# Side-chain changes in a minibinder against an ACB domain-containing protein

The target was an ACB domain-containing protein from Ditrysia.

Target sequence: MSLDEQFSKVSTSVRNWKTTPSNDENLALYSLYKQATIGDVNIAEPSGMVENAKFKAWSGRKGISQDDAKKQYIDLAEKLAPKYA

Starting minibinder sequence: SVREAFIEIVKEAIEVLKDGKDAEADIYALQEEMAEKAKDAYKAARKGDKPAQKLVDIKNKAMRNMMNFIFYEEPAEEVIKALKEALKKLEAQ

Structure prediction before any mutation:
Amino acid sequence: MSLDEQFSKVSTSVRNWKTTPSNDENLALYSLYKQATIGDVNIAEPSGMVENAKFKAWSGRKGISQDDAKKQYIDLAEKLAPKYA
Amino acid sequence: SVREAFIEIVKEAIEVLKDGKDAEADIYALQEEMAEKAKDAYKAARKGDKPAQKLVDIKNKAMRNMMNFIFYEEPAEEVIKALKEALKKLEAQ
Repeated sequence: MSLDEQFSKVSTSVRNWKTTPSNDENLALYSLYKQATIGDVNIAEPSGMVENAKFKAWSGRKGISQDDAKKQYIDLAEKLAPKYA
Repeated sequence: SVREAFIEIVKEAIEVLKDGKDAEADIYALQEEMAEKAKDAYKAARKGDKPAQKLVDIKNKAMRNMMNFIFYEEPAEEVIKALKEALKKLEAQ
């Protein structure tokens, strides 16, 4: 299974977990997902509270390659799956 | 009651999503409220109380969909459909 196929399978699984992770865990997954799919943050800092938190989490991943972000996403999801899946 | 609180939270979440303005912030606040209201049901469910287990199952699915809206870009229309199903289950109890 290719990295892209594994990333796609894992990210789909996360969305269907039995329970949802904490807000901090969701921000960590979200930020790696954005770094993996888009790369470095490419939007202006938004003013909404939730939108700003998501922006700051994504910005914190700047410089991580898309492939490394996919690997880190998969690793984090596998660590969290026993608790939430 | 926990059931009545969940009904009100889910109804408000549906209306927030239909309106669409500032929906992420409003859904975030509602999911926090739902988690807080669920604490007693969660304790009873761990002790084997079947009605509480059903409430926890409904809450888990509703919160999953609200969090998918916030963090996983789930379309509002799909979240509304899931929340309407949760509401039917809550009202049938």

All structures and binding effects described here were computed rather than measured, and would need to be confirmed by experiment.

## The face of helix 3

The first round introduced p.Arg64Pro into helix 3 of the binder, where the arginine had rested against target Arg15 and Thr20. The variant was a poorer predicted binder than the starting design, which remained the baseline. Pro64 only grazed target Trp17 and Lys18, and binder Tyr72 lost its hydrogen bond to target Asn26. Proline lacks the backbone amide hydrogen that a helix relies on, so it probably disturbed helix 3.

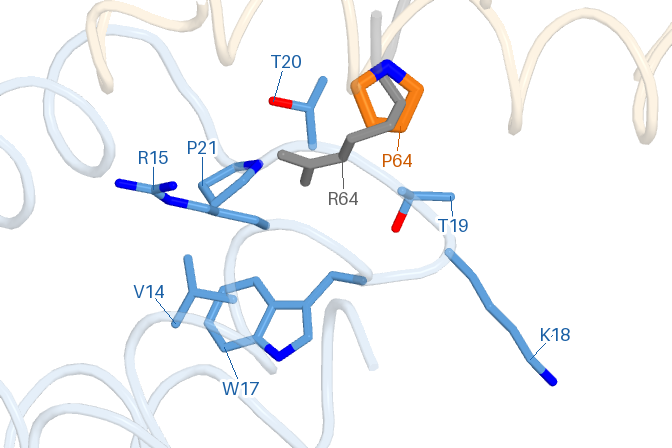
Close-up of p.Arg64Pro, with the old side chain in gray, the new one in orange and target residues, including Arg15, Trp17, Lys18 and Thr20, in blue. Each close-up shows one of several predicted models, with close polar atoms joined by dashes; the discussion ignores those that don't recur across predictions.

Round 2 combined p.Met67His + p.Asn68Tyr on the same helix. Binder Met67 had lain against target Thr20, and binder Asn68 had hydrogen-bonded to the backbone of target Arg15. This design was expected to be a weaker binder than the baseline. Both contacts survived, with His67 also reaching target Asn26 and Tyr68 leaning on Arg15, but binder Tyr72 lost its contact with target Val14 and its hydrogen bond to Asn26. The rings may have displaced their neighbours, although neither change could be blamed individually.

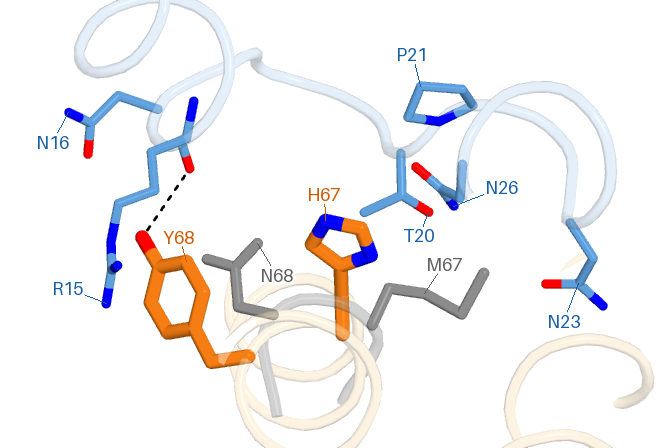
The changes p.Met67His + p.Asn68Tyr beside target Arg15, Thr20 and Asn26.

In round 3, p.Arg64Glu reversed the charge of the side chain that had touched target Arg15 and Thr20. The result was a far poorer predicted binder, and no reliable arrangement of the complex emerged. Its contacts therefore could not be interpreted, but repulsion between the new carboxylate and the nearby target Arg15 and Lys18 was a plausible cause.

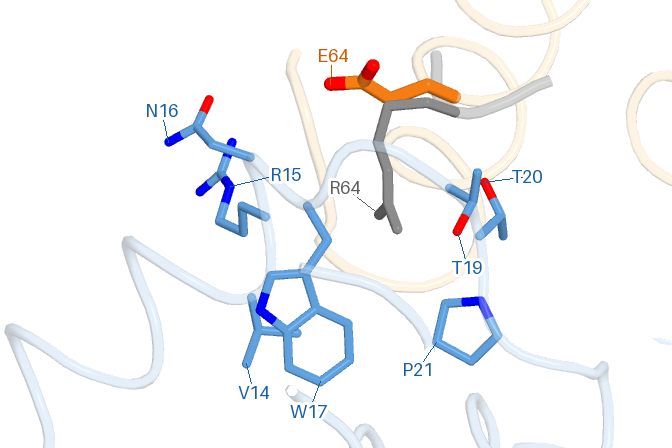
The change p.Arg64Glu, shown with target Arg15, Trp17 and Thr20.

Round 4 replaced the same arginine, lying along target Arg15 and Thr20, with a small neutral residue through p.Arg64Ser. Predicted binding was essentially unchanged, and the baseline was retained. Ser64 made only glancing contact with the target loop from Trp17 to Thr20. The arginine's packing thus appeared dispensable, suggesting that proline and glutamate had brought penalties of their own.

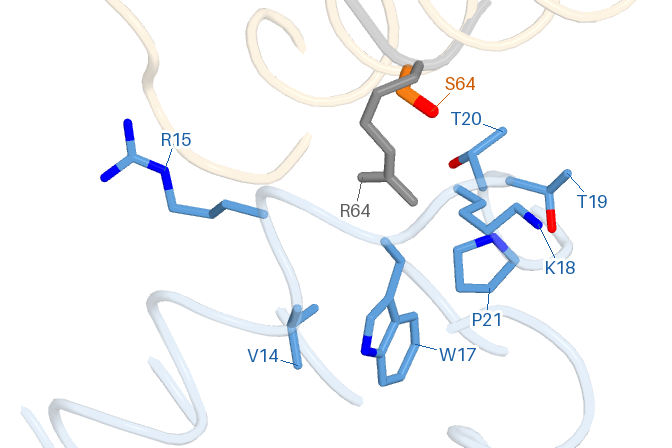
The change p.Arg64Ser next to the target loop from Trp17 to Pro21.

Round 5 paired p.Arg64Tyr + p.Glu74Lys. Binder Arg64 had contacted target Arg15 and Thr20, while Glu74, in the binder loop after helix 3, had formed a salt bridge with Arg15. Together the changes gave a poorer predicted binder. Tyr64 settled against target Asn16 and Trp17, Lys74 found no lasting partner, and binder Tyr72 moved its hydrogen bond from target Asn26 to target Tyr73. Placing a positive charge near Arg15 may have been costly, but its effect could not be separated from that of the new ring.

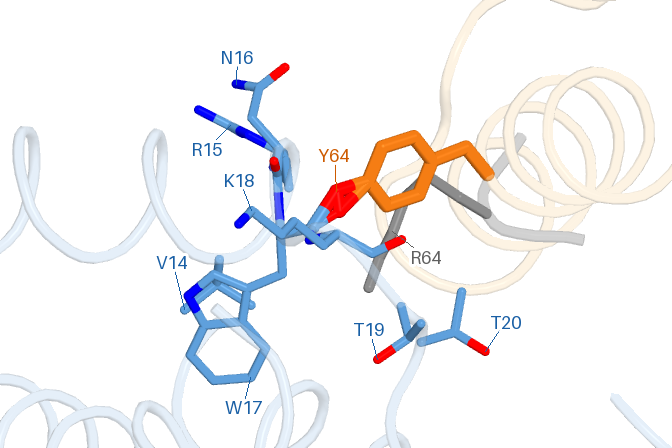
The change p.Arg64Tyr with target Arg15, Asn16 and Trp17.

## Contacts along helices 2 and 3

In round 6, p.Tyr28Glu altered helix 2 of the binder, where the tyrosine had hydrogen-bonded to target Asn23 and packed against both Asn23 and Val50. The variant was expected to bind about as well as the baseline and was not carried forward. Glu28 preserved the hydrogen bond and the Val50 contact, which suggested that an aromatic ring was not required here.

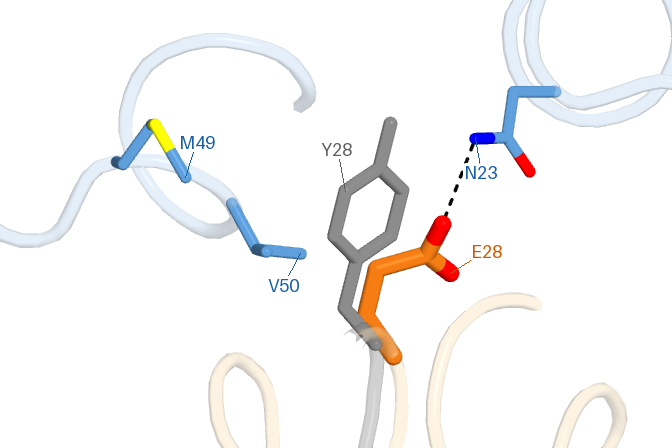
The change p.Tyr28Glu beside target Asn23, Met49 and Val50.

Round 7 tested p.Arg64Tyr alone, again removing the arginine that lay against target Arg15 and Thr20. This variant was expected to be a weaker binder. Yet Tyr64 hydrogen-bonded to the backbone of target Val14 and Thr19 and nestled among Arg15, Trp17, Thr19 and Thr20, so the contacts did not explain the result. Since serine had been tolerated, one possibility was that a bulky, rigid ring was difficult to accommodate beside this loop.

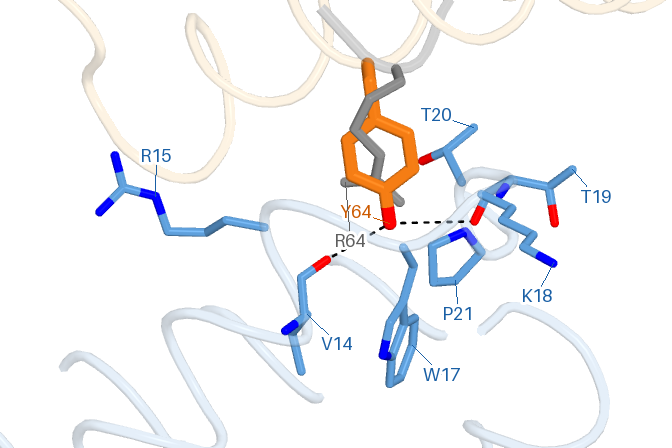
The change p.Arg64Tyr among target Val14, Arg15, Trp17, Thr19 and Thr20.

The change in round 8, p.Glu32Asp, shortened a helix 2 side chain that had just brushed target Asn23. It produced a comparable predicted binder, leaving the baseline in place. Asp32 had no persistent contact with the target, and the original contact was probably too marginal for its loss to matter.

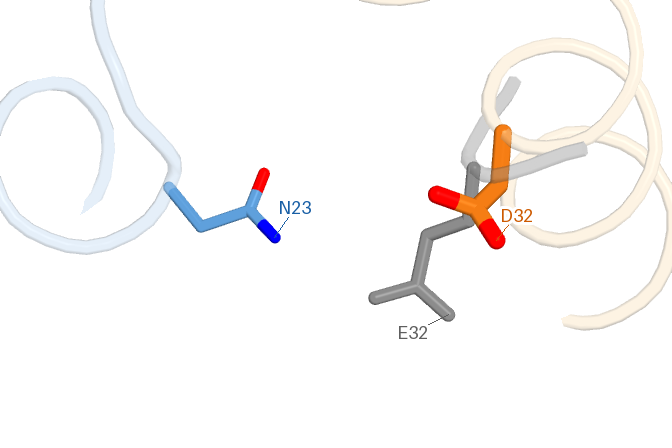
The change p.Glu32Asp, shown with target Asn23.

Round 9 introduced p.Tyr28Leu, replacing the ring that had rested on target Asn23 and Val50 and hydrogen-bonded to the former. The variant was a better predicted binder and became the baseline. Leu28 touched those residues only lightly, and binder Arg64 lost its packing against target Thr20, so the contacts offered no clear explanation. Leucine favors helices and may have supported helix 2 without placing a polar group in the interface, as both tyrosine and glutamate did.

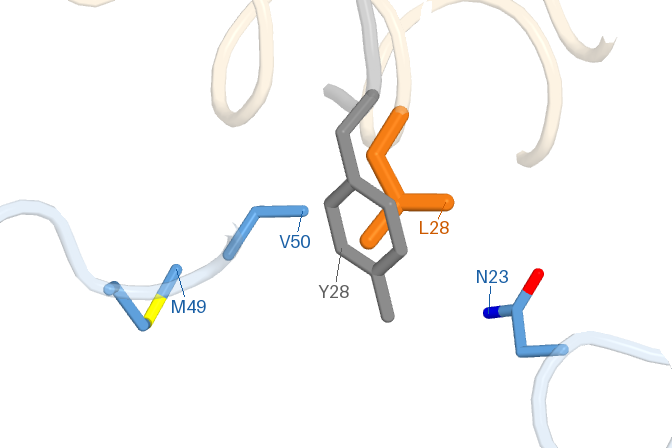
The change p.Tyr28Leu near target Asn23, Met49 and Val50.

## The end of helix 3, its loop and the neighbouring part of helix 2

Round 10 applied p.Phe71Leu + p.Glu74Tyr to the Leu28 baseline. Binder Phe71 had sat against target Asn26 and Leu27, and binder Glu74 had paired with the charge of target Arg15. A poorer predicted binder resulted. Leu71 contacted target Asn26 and Tyr30 but not Leu27, while Tyr74 replaced the salt bridge with a hydrogen bond and packing against Arg15. Binder Tyr72 also lost its contact with target Val14 and its hydrogen bond to Asn26. Either the missing ring at position 71 or the missing charge at 74 could have contributed.

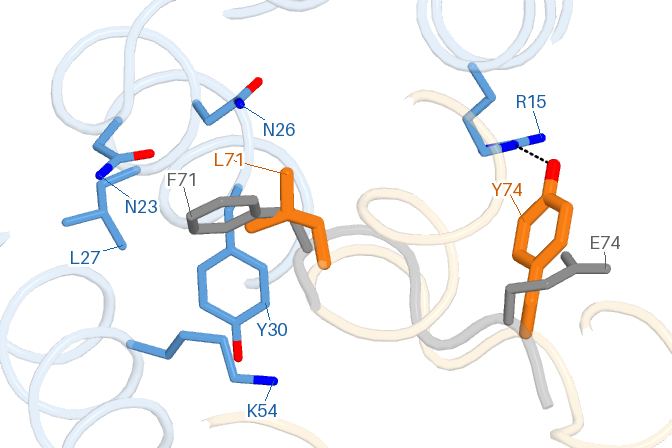
The changes p.Phe71Leu + p.Glu74Tyr with target Arg15, Asn26, Leu27 and Tyr30.

Round 11 brought together p.Glu24Gln + p.Met67Asn. In helix 2, binder Glu24 had packed against target Val50 and Glu51, forming a salt bridge with target Lys54 while lying close to the like charge of Glu51. Binder Met67 had contacted target Thr20. The design was expected to be a stronger binder, and both changes entered the baseline.

Gln24 kept the packing and hydrogen-bonded to Lys54, and Asn67 kept the Thr20 contact while adding a hydrogen bond to target Asn26. Binder Tyr72 switched its hydrogen bond from Asn26 to target Tyr73. Binder Glu74 lost its salt bridge, and binder Arg64 lost a hydrogen bond to the backbone of target Trp17. Relief of charge repulsion, the new bond from Asn67, or both may have outweighed these losses, but neither change was tested alone.

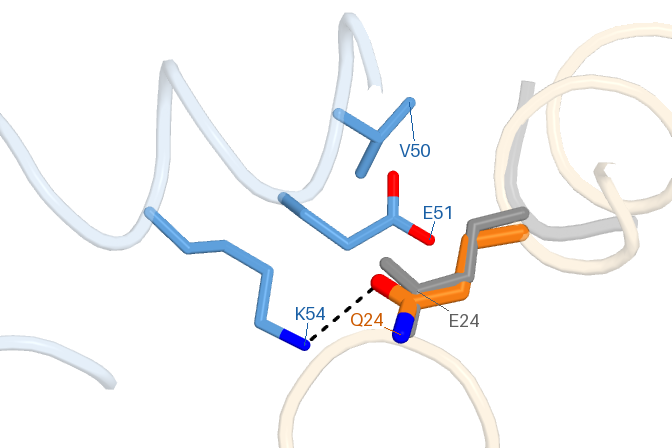
The change p.Glu24Gln beside target Val50, Glu51 and Lys54.

In round 12, p.Phe71Leu was made by itself on the updated baseline, removing the ring that met target Asn26 and Leu27. The variant was a poorer predicted binder. Leu71 touched target Asn26, Tyr30 and Lys54 but again missed Leu27, and binder Tyr72 lost its interactions with target Val14 and Tyr73. A branched aliphatic side chain apparently could not reproduce the fit of a flat ring against this target helix.

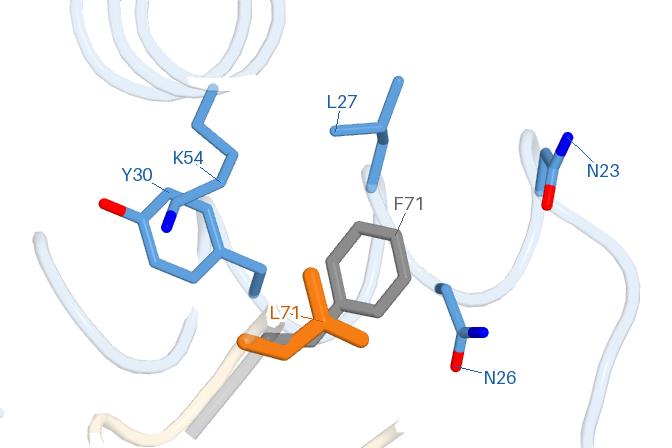
The change p.Phe71Leu with target Asn26, Leu27, Tyr30 and Lys54.

Round 13 put a different ring in place of the phenylalanine lying on target Asn26 and Leu27, through p.Phe71His. Compared with the baseline, this design was expected to be a weaker binder. His71 retained only the Asn26 contact. Aromatic character alone thus seemed insufficient, probably because the smaller, more polar imidazole was a poor partner for the hydrophobic Leu27.

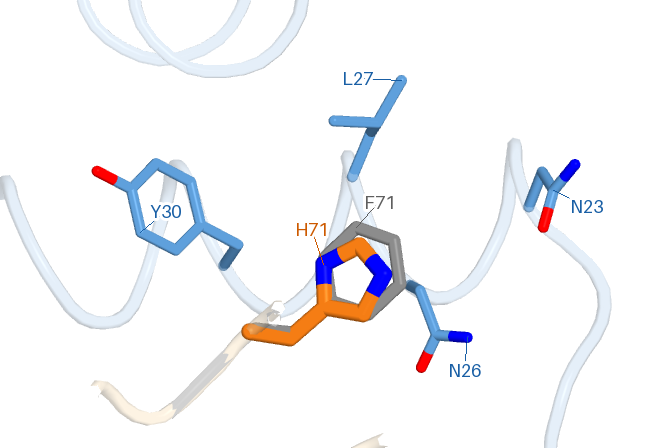
The change p.Phe71His near target Asn23, Asn26, Leu27 and Tyr30.

Round 14 made the change p.Tyr72His in the binder loop. The tyrosine had packed against target Val14, Arg15 and Tyr33 and hydrogen-bonded to target Tyr73. This yielded a better predicted binder, which was adopted as the baseline. His72 kept only the packing against Arg15, so the contacts did not account for the gain. The tyrosine had changed partners in several earlier rounds, perhaps a sign of an awkward fit that a smaller ring eased.

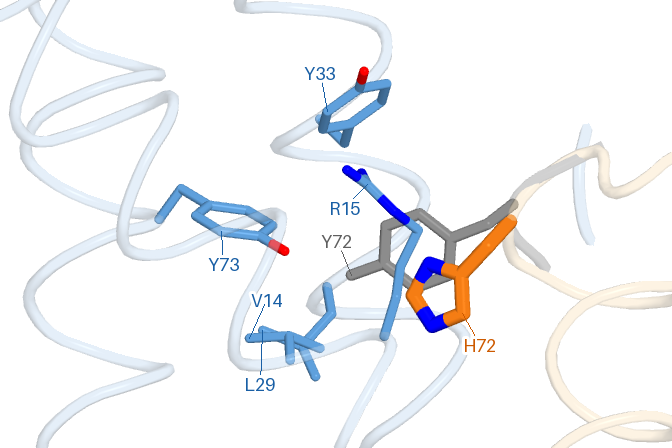
The change p.Tyr72His among target Val14, Arg15, Tyr33 and Tyr73.

## The rim and centre of the interface

In round 15, p.Asp26Arg reversed the charge of a binder helix 2 residue that had no stable contact with the target. The variant was neither a better nor a poorer predicted binder, and the baseline stood. Arg26 likewise found no partner, as would be expected of a position outside the interface. Binder Asp22 came near the like charge of target Glu51, without evident consequence.

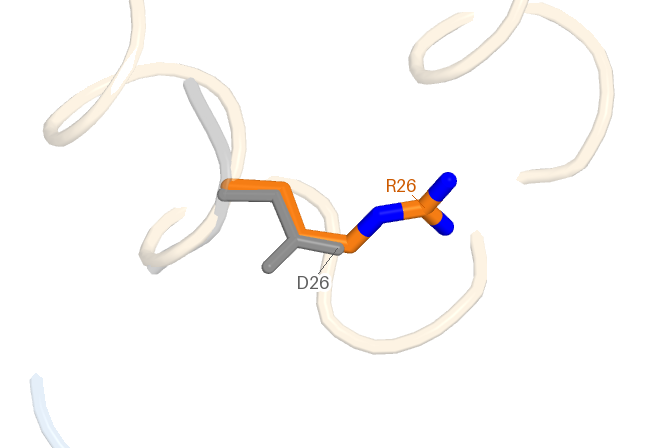
The change p.Asp26Arg, with no target residue close enough to be drawn.

Round 16 introduced p.Asn60His into helix 3, where the baseline asparagine only skimmed target Lys18 and Thr19. Expected binding stayed about the same, and the change was not kept. His60 rested against Thr19, but this contact at the rim was presumably too exposed to contribute much.

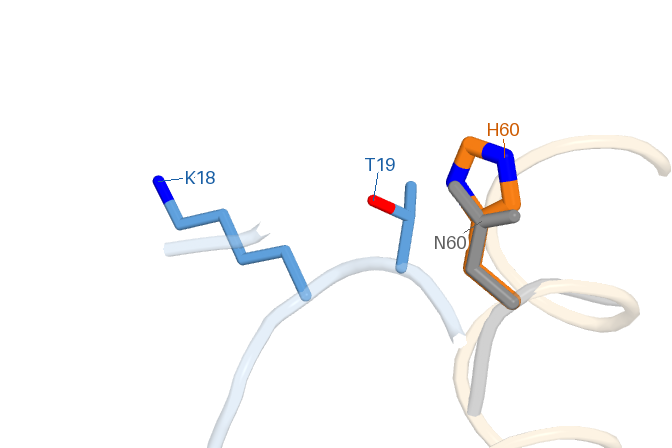
The change p.Asn60His beside target Lys18 and Thr19.

In round 17, p.Phe71Tyr added a hydroxyl to the ring that packed against target Asn26 and Leu27. The outcome was a similar predicted binder, so phenylalanine stayed. Tyr71 maintained both contacts, whereas leucine and histidine had each lost Leu27. This supported the inference that the position needed a six-membered aromatic ring spanning the two target residues.

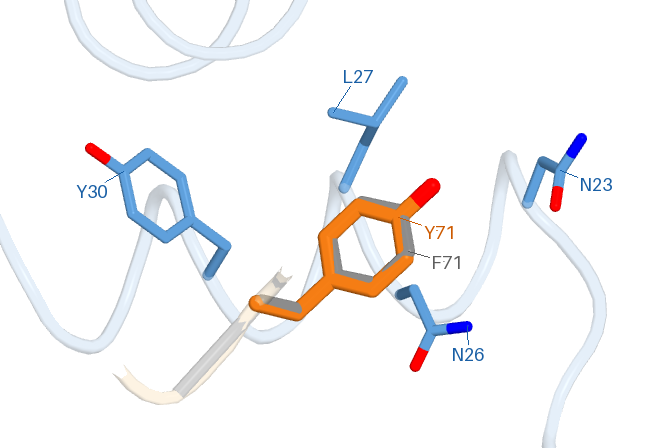
The change p.Phe71Tyr with target Asn23, Asn26, Leu27 and Tyr30.

## The interface as a whole

The best design carried p.Glu24Gln + p.Tyr28Leu + p.Met67Asn + p.Tyr72His. It was expected to be a far stronger binder than the starting design, and its interface was modelled with confidence.

Final sequence: SVREAFIEIVKEAIEVLKDGKDAQADILALQEEMAEKAKDAYKAARKGDKPAQKLVDIKNKAMRNMNNFIFHEEPAEEVIKALKEALKKLEAQ

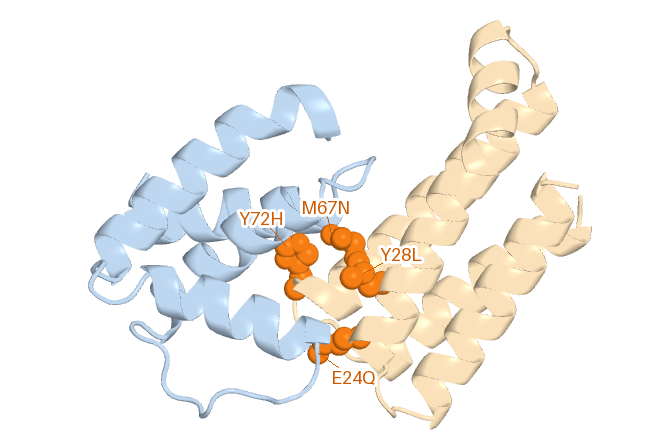
The whole final complex, with the target in pale blue, the binder in pale orange and the side chains that differ from the start as orange spheres.

The modelled interface rested mainly on the end of helix 3 and the following loop. There the predictions favored phenylalanine or tyrosine at binder position 71, against target Asn26 and Leu27, and histidine over tyrosine at 72, against target Arg15. They also favored neutral amides at binder positions 24 and 67, tested only as a pair: Gln24 hydrogen-bonded to target Lys54 beside the acidic Glu51, and Asn67 to target Asn26. At binder position 28, leucine was preferred to tyrosine despite its lighter contact.

Several retained residues completed the interface, although their individual importance was not established. Binder Asn68 hydrogen-bonded to the backbone of target Arg15, the backbone of binder Ile70 to target Lys54, and binder Glu32 to target Asn23, while binder Glu73 formed a salt bridge with target Lys34.

The predictions argued most strongly against glutamate at binder position 64, near target Arg15 and Lys18. Arginine or serine suited that site, whereas proline and tyrosine were disfavored, as were leucine and histidine at 71. The changes tried at binder positions 26, 32 and 60 made little difference. Overall, predicted binding to this target appeared to depend more on compatible charge and side-chain shape than on the accumulation of contacts.